Scientist: The target is an AraC family transcriptional regulator from Nonomuraea, possibly just one domain. Its site combines helices and neighbouring loops, and the binder is a nanobody, numbered sequentially.

Target: MTTPAVDGSAAASSPTKTPPGLIGLRAGGTGFALTVARALSHDPGDEAGLAEWAERLHVSVKTLQRDFEREFGMPYSKVRTKLRLSTSRVLLETRPVAEVAHRVGYSSPSAFITAFTKEYGCTPGRYAEREYDSAG

Starting nanobody: QVQLVESGGGLVQAGGSLRLSCAASGSISGNNIMGWYRQAPGKQRELVAAIGSLGRTKYADSVKGRFTISRDNAKNTVYLQMNSLKPGDTAVYYCNLLQLLVFGDYKYWGQGTQVTVSS

Folding the sequences together gives this model.
């Protein structure tokens, strides 16, 4: 594990009031952005863009964009990237890098490796081999 | 929010065995890695063993073949079976939980349990 984490040995160093659930999404909301994020957590390979999600939810693109900013502080594409990469870490326990890349929606292992490395600071291959400990 | 309670440390003669346990309580779910680190006096804390939520394990070279990590996901508990103990295994052993969440990771440490291996 090469991804630095918040080191909260004495108490939560994070200022958050409610810890995230299974994948970090709050459970009780019914907003449009949360609905999209929950759907993506179950199918991270879904290729729908923001306009298609807006159509599925019967709202304007502008409304959905604003809801992503309100809910997550970031645009849809960044939320999707984080969901895909977070899901990939679980899948890498038991599956090869190329298969994981495909499952989480990347068109090539190369694109996946680049994004994963940018997000976590190590390649998915090194993560899968667990050559590094998680201690800072 | 999350608490880690270690048990099972103590004094043992070289060649003996100990089993460490670490129970995690609080909001624990999904994708996480639990593990054991150790720190001897004057040395840096080092990984001993780690185990993912689907059971994939990793061991430090110095303990391979002697130590076994396992987990009970229903109890959120990780175990370290330490066999063929050597004086060089003497250290404070710390339980570690790394929660791998979408918008950030959260790392927690136990208070540590002393393992002393007498020659």

Colleague: The structures and binding effects are all computed, so they may be mistaken. Initially, the nanobody's CDR2 loop meets target Glu93, while CDR3 reaches target Arg89 and a largely nonpolar patch around Phe72 and Leu83.

Scientist: What happens with Ser53 to Gly in CDR2 and Leu100 to Ile in CDR3?

Colleague: That mutant is predicted to bind much more weakly than the start, with no reliable placement. Originally, Ser53's backbone hydrogen-bonds to target Glu93, and Leu100 rests against target Arg89. Glycine may loosen one loop while isoleucine's branching crowds the other.

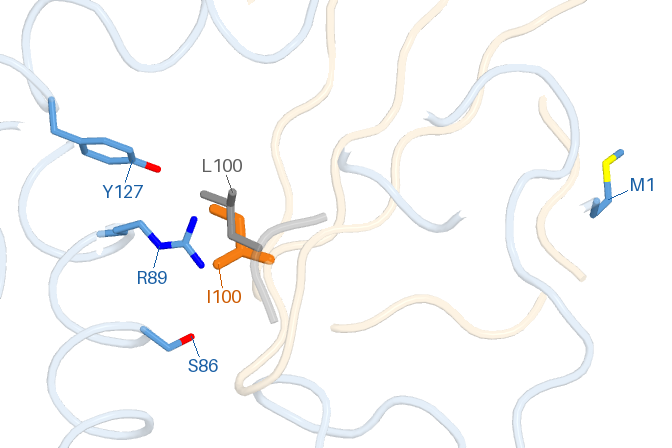
Leu100 to Ile is shown near target Arg89 and Tyr127, with the old side chain gray, the new orange and target residues blue. Throughout, dashed lines are the polar contacts of just the one model drawn; the text goes by what most predictions agree on, which may be fewer bonds.

Scientist: And Asn31 to Asp in CDR1, with Leu54 to Thr and Leu100 to Val?

Colleague: It scores far below the start, and its position is uncertain. Asn31 and Leu54 originally touch target Val90, and Leu54 also meets Glu93 and Thr94. Adding negative charge near that glutamate while shortening both leucines plausibly spoils the fit.

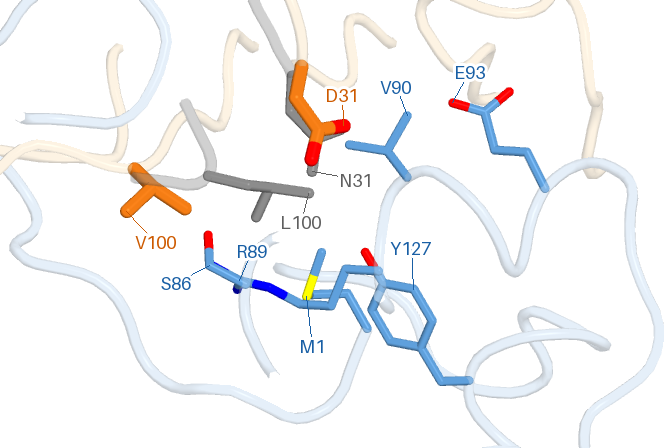
Leu100 to Val and Asn31 to Asp are overlaid near target Arg89, Val90 and Glu93.

Scientist: What about Ser27 to Asn, Gly52 to Phe and Ser53 to Lys?

Colleague: This is predicted to bind more tightly and becomes the current lead. Gly52 only grazes target Glu93, whereas phenylalanine lies against both Glu93 and Tyr127. That added surface may outweigh the losses as the nanobody shifts: position 27 leaves target Pro19, and position 53 and binder Arg56 lose backbone hydrogen bonds to Glu93.

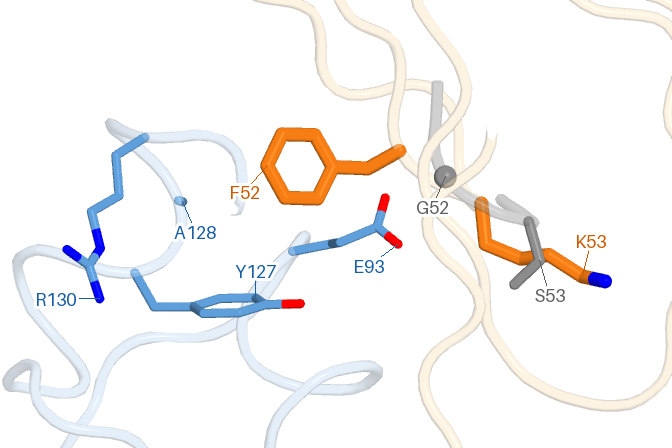
Gly52 to Phe and Ser53 to Lys appear beside target Glu93 and Tyr127.

Scientist: From there, Leu54 to Gly and Leu100 to Arg?

Colleague: They are expected to hurt badly, and no dependable complex emerges. Glycine removes the side chain covering target Val90 and Glu93, while arginine puts positive charge where leucine meets target Arg89.

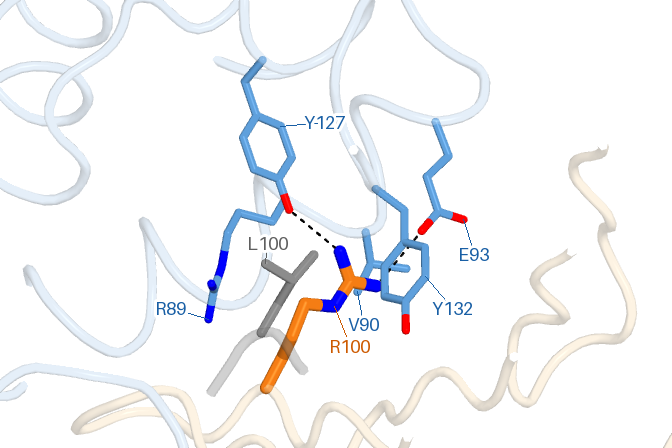
Leu100 to Arg is drawn with target Arg89 and Tyr127.

Scientist: How do Ala50 to Arg in CDR2 and Leu101 to Val in CDR3 fare?

Colleague: The mutant scores below the current lead. Ala50 hardly reaches the target, while arginine forms a salt bridge with its Asp133 and a hydrogen bond to Tyr132's backbone. However, position 101 trades its backbone bond to target Arg89 for contact with Pro20 and Gly24, and binder Arg56 approaches the like-charged target Arg130. Those changes may cancel the gain.

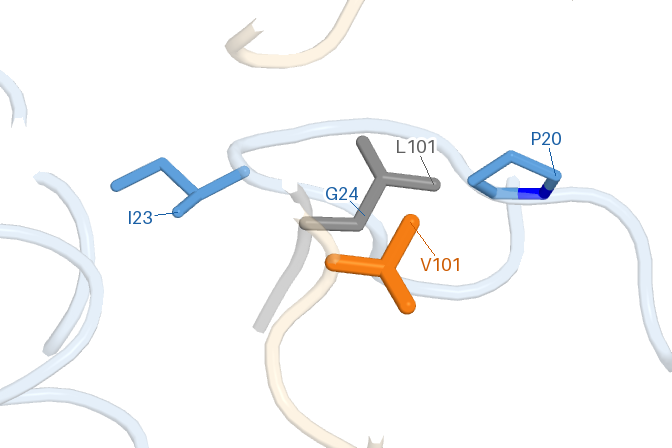
Leu101 to Val is shown among target Pro20, Ile23 and Gly24.

Scientist: Suppose we combine Phe52 to Val, Leu101 to Ile and, also in CDR3, Tyr108 to Asn?

Colleague: That is predicted to be very damaging, leaving the arrangement unresolved. Valine may be too short to reach target Tyr127, and isoleucine could disturb the backbone bond to target Arg89. Tyr108 has no stable contact to lose.

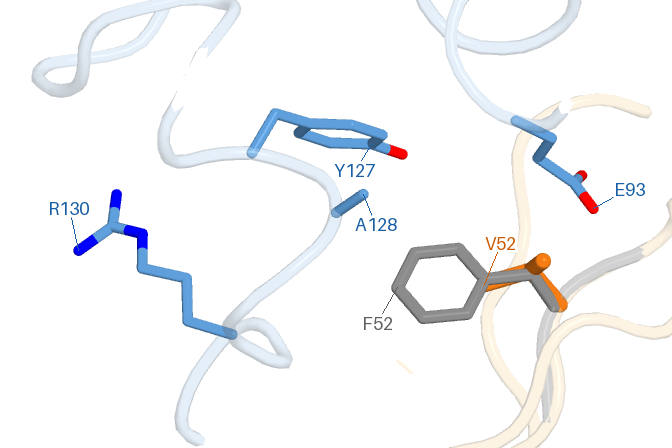
Phe52 to Val is overlaid beside target Glu93 and Tyr127.

Scientist: What of Lys53 to Gln, Leu54 to Glu and Val102 to Ala?

Colleague: Binding is predicted to be much weaker, in a different orientation. Gln53 finds no lasting partner, and Glu54 sits by target Glu93, probably repelling it. In CDR3, Val102 nestles among target Ile23, Lys82, Leu83 and Ser86, but alanine keeps only Leu83 and a backbone bond to Ser86.

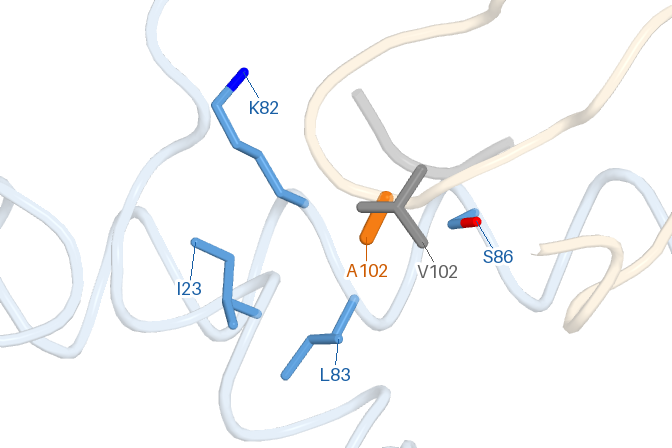
Val102 to Ala appears with target Ile23, Lys82, Leu83 and Ser86.

Scientist: And Leu54 to Gly with Tyr108 to Phe?

Colleague: The pair scores far below the current lead. Glycine loses leucine's packing on target Val90 and Glu93, along with the backbone bond to Glu93. Neither residue at 108 holds a steady contact, which points tentatively to position 54.

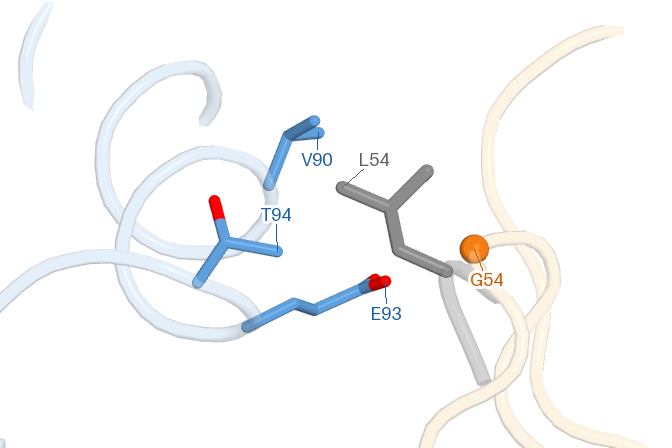
Leu54 to Gly is shown beside target Val90, Glu93 and Thr94.

Scientist: Within CDR3, what about Leu98 to His, Leu100 to Ile and Phe103 to Tyr?

Colleague: They are predicted to be strongly deleterious, with no trustworthy placement. In the current lead, Leu98 touches target Tyr132, and Phe103 lies against target Phe72, Met74 and Lys82. Polar groups may suit these contacts poorly, and isoleucine again reshapes the side chain facing target Arg89.

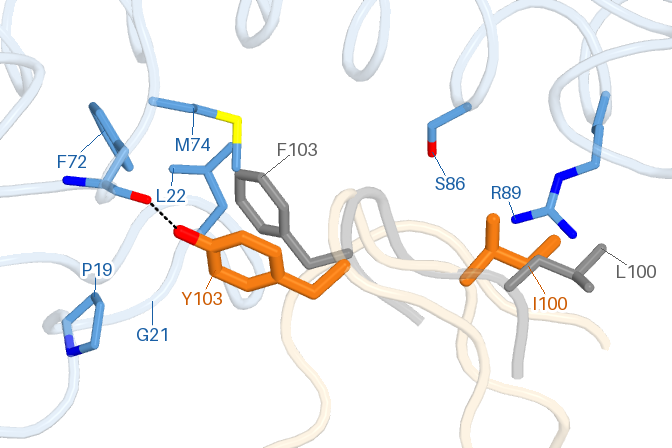
Phe103 to Tyr and Leu100 to Ile are drawn with target Phe72, Met74 and Arg89.

Scientist: Then Gly55 to Tyr in CDR2, with Leu100 to Phe?

Colleague: Expect them to hurt considerably. Phe100 still meets target Arg89, but Tyr55 finds no steady partner where glycine brushes target Glu93. Binder Asn31 gains a hydrogen bond to Glu93 as binder Arg56 loses one, so the contacts leave the size of the drop unexplained.

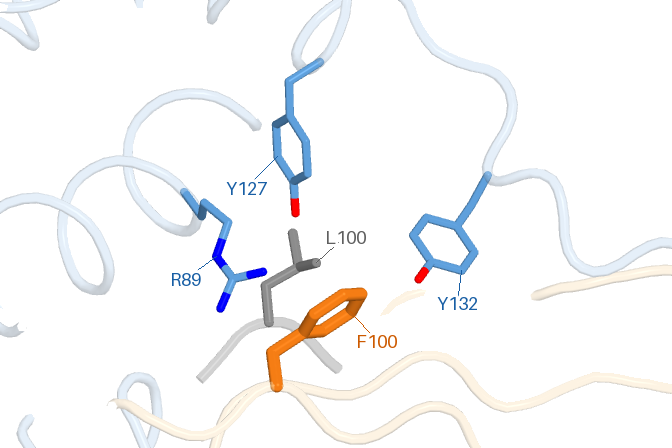
Leu100 to Phe appears near target Arg89, Tyr127 and Tyr132.

Scientist: How about Leu101 to Thr, Val102 to Phe and Lys107 to Asp?

Colleague: This CDR3 mutant is predicted to bind far more weakly, and its geometry is doubtful. Phenylalanine may overfill valine's niche by target Leu83, and threonine may upset the backbone bond to target Arg89. Aspartate reverses a charge that only skims target Ser134 and Ala135.

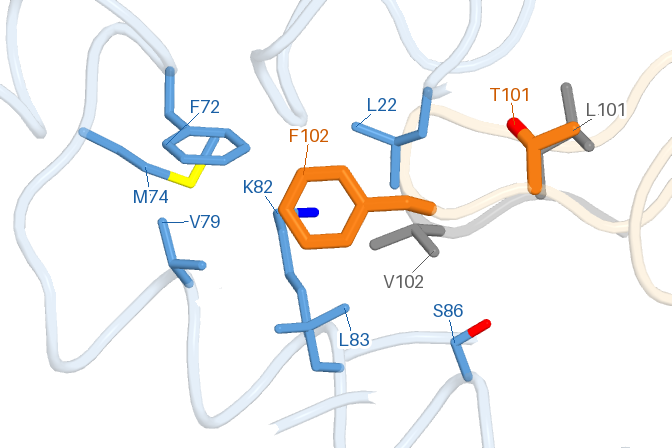
Val102 to Phe and Leu101 to Thr are shown near target Lys82, Leu83 and Ser86.

Scientist: What do Lys58 to Gln in CDR2 and Tyr108 to Phe do?

Colleague: They score far below the current lead. Lysine bonds to target Glu129's backbone, whereas glutamine bonds to those of Arg130 and Tyr132. Phe108 picks up target Gly8, but binder Arg56 loses its bond to Glu93. Removing positive charge from an area with target glutamates may matter, though the contacts don't settle it.

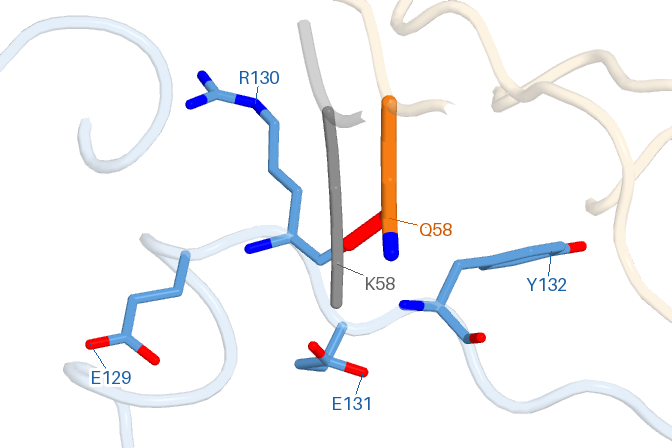
Lys58 to Gln is drawn with target Glu129, Arg130, Glu131 and Tyr132.

Scientist: And Val102 to His with Phe103 to Met?

Colleague: The combination is predicted to be highly damaging. Histidine hydrogen-bonds to target Ser86 but gives up Ile23 and Lys82, while methionine keeps phenylalanine's partners and adds target Leu22 and Leu83. Binder Leu101 loses its bond to target Arg89, so the extra contacts may come at the expense of the loop's seating.

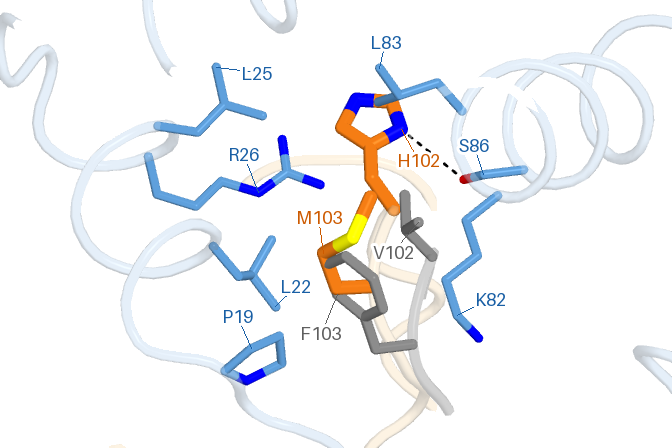
Phe103 to Met and Val102 to His appear near target Leu22, Lys82, Leu83 and Ser86.

Scientist: What about Phe52 to Met and Lys53 to Arg?

Colleague: These are predicted to be beneficial, and the mutant becomes the current lead. Methionine preserves the packing on target Glu93 and Tyr127. Where lysine only brushes Glu93, arginine bonds to it through its backbone and also reaches target Leu22. Binder Leu101 gains target Ile23 and Gly24, and binder Arg56 settles against Glu93. Flexible methionine may permit this adjustment, but neither replacement is seen alone.

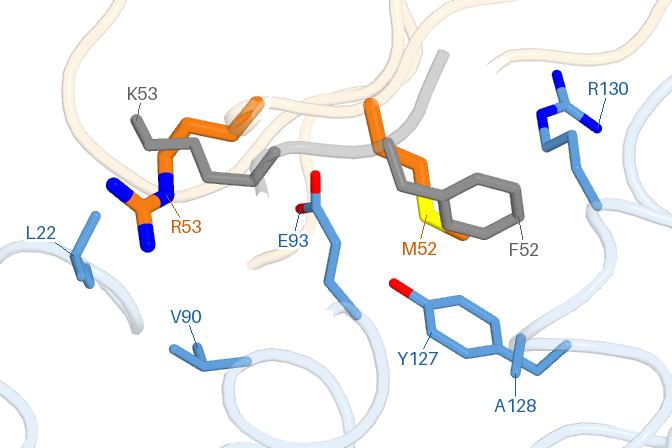
Phe52 to Met and Lys53 to Arg are shown with target Leu22, Glu93 and Tyr127.

Scientist: On that background, Arg56 to Tyr, Leu100 to Arg and Asp105 to Asn?

Colleague: Much weaker binding is predicted, without a credible arrangement. Arg56 normally hydrogen-bonds to target Glu93 and Ala128. In CDR3, asparagine cannot keep Asp105's salt bridge to target Arg89, and Arg100 would bring a like charge beside it.

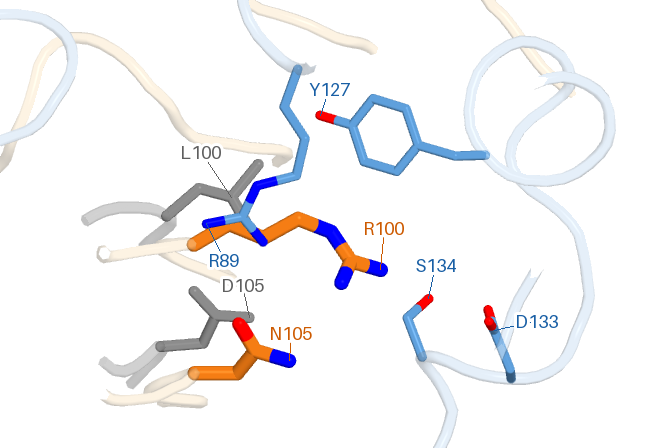
Leu100 to Arg and Asp105 to Asn are overlaid near target Arg89 and Tyr127.

Scientist: What of Gly30 to Tyr and Ile33 to Ser in CDR1, plus Leu100 to Ile?

Colleague: They are expected to hurt greatly, and the placement is unreliable. Gly30 pairs backbone to backbone with target Gly21, which tyrosine might obstruct. Serine shrinks the side chain touching target Arg130, and isoleucine may fit less well against target Arg89 and Tyr127.

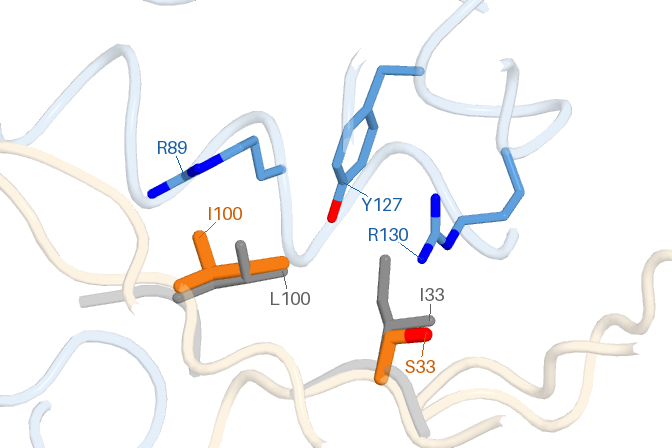
Leu100 to Ile and Ile33 to Ser are overlaid near target Arg89, Tyr127 and Arg130.

Scientist: And Leu54 to Phe with Leu101 to Val?

Colleague: This scores far below the current lead. Phe54 retains its contacts with target Glu93, and Val101 keeps the backbone bond to target Arg89 but loses Ile23 and Gly24. Binder Met52 and Arg53 also leave target Tyr127 and Leu22, suggesting that hydrogen bonds need the surrounding packing.

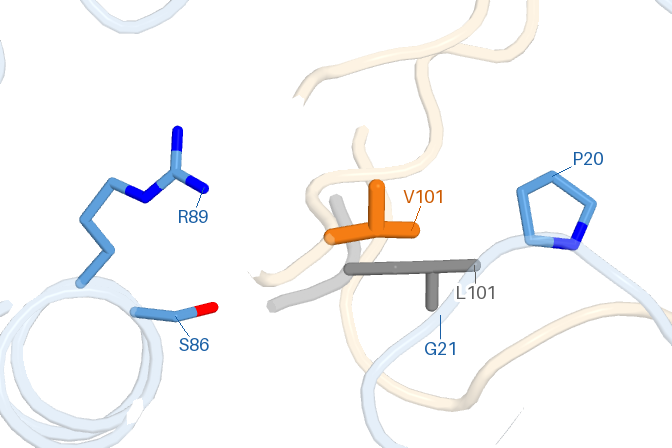
Leu101 to Val is overlaid near target Pro20, Gly21, Ser86 and Arg89.

Scientist: How do Val102 to Lys and Phe103 to Trp compare?

Colleague: They are predicted to be severely deleterious, with no clear binding geometry. Lysine brings charge into valine's niche beside target Lys82, and tryptophan may be too bulky against target Phe72 and Met74.

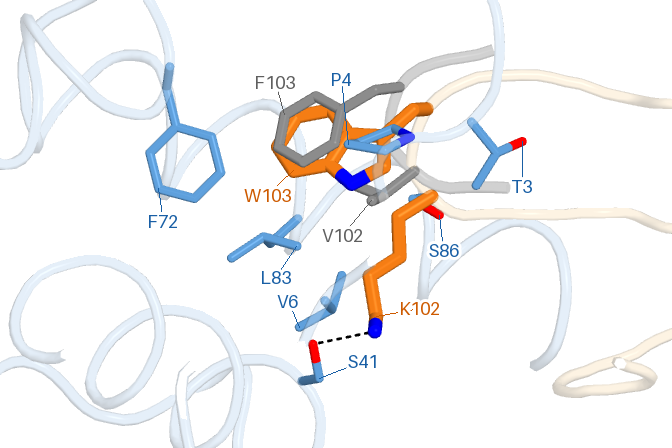
Phe103 to Trp and Val102 to Lys are drawn with target Phe72, Leu83 and Ser86.

Scientist: Which design comes out best overall?

Colleague: The one carrying Ser27 to Asn, Gly52 to Met and Ser53 to Arg. It is predicted to bind much more tightly than the start, with a confidently modelled interface.

Its sequence: QVQLVESGGGLVQAGGSLRLSCAASGNISGNNIMGWYRQAPGKQRELVAAIMRLGRTKYADSVKGRFTISRDNAKNTVYLQMNSLKPGDTAVYYCNLLQLLVFGDYKYWGQGTQVTVSS

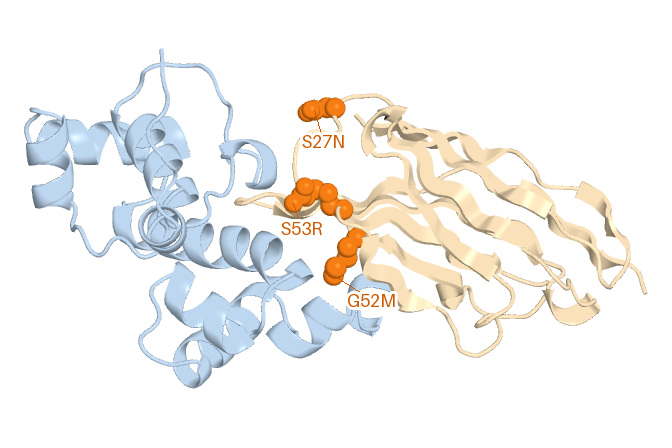
The final complex shows the target in pale blue and the nanobody in pale orange, with changed side chains as orange spheres.

Scientist: So what does this target want from a binder?

Colleague: The predictions favor a CDR2 whose backbone at 53 through 56 hydrogen-bonds to target Glu93, with a sizeable nonpolar residue at 52 against target Tyr127, arginine at 53 and 56, leucine at 54 and lysine at 58. In CDR3, they favor Leu100, Leu101 and Asp105 around target Arg89, compact Val102 by target Leu83, and Phe103 against target Phe72 and Met74. CDR1 contributes backbone bonds from Gly30 and Asn31 to target Gly21 and Leu22.

They disfavor like charges beside target Glu93, Arg89 or Lys82, and resizing or adding polarity to the nonpolar stretch from 100 to 103. Every mutant combines replacements, so these individual preferences remain inferences.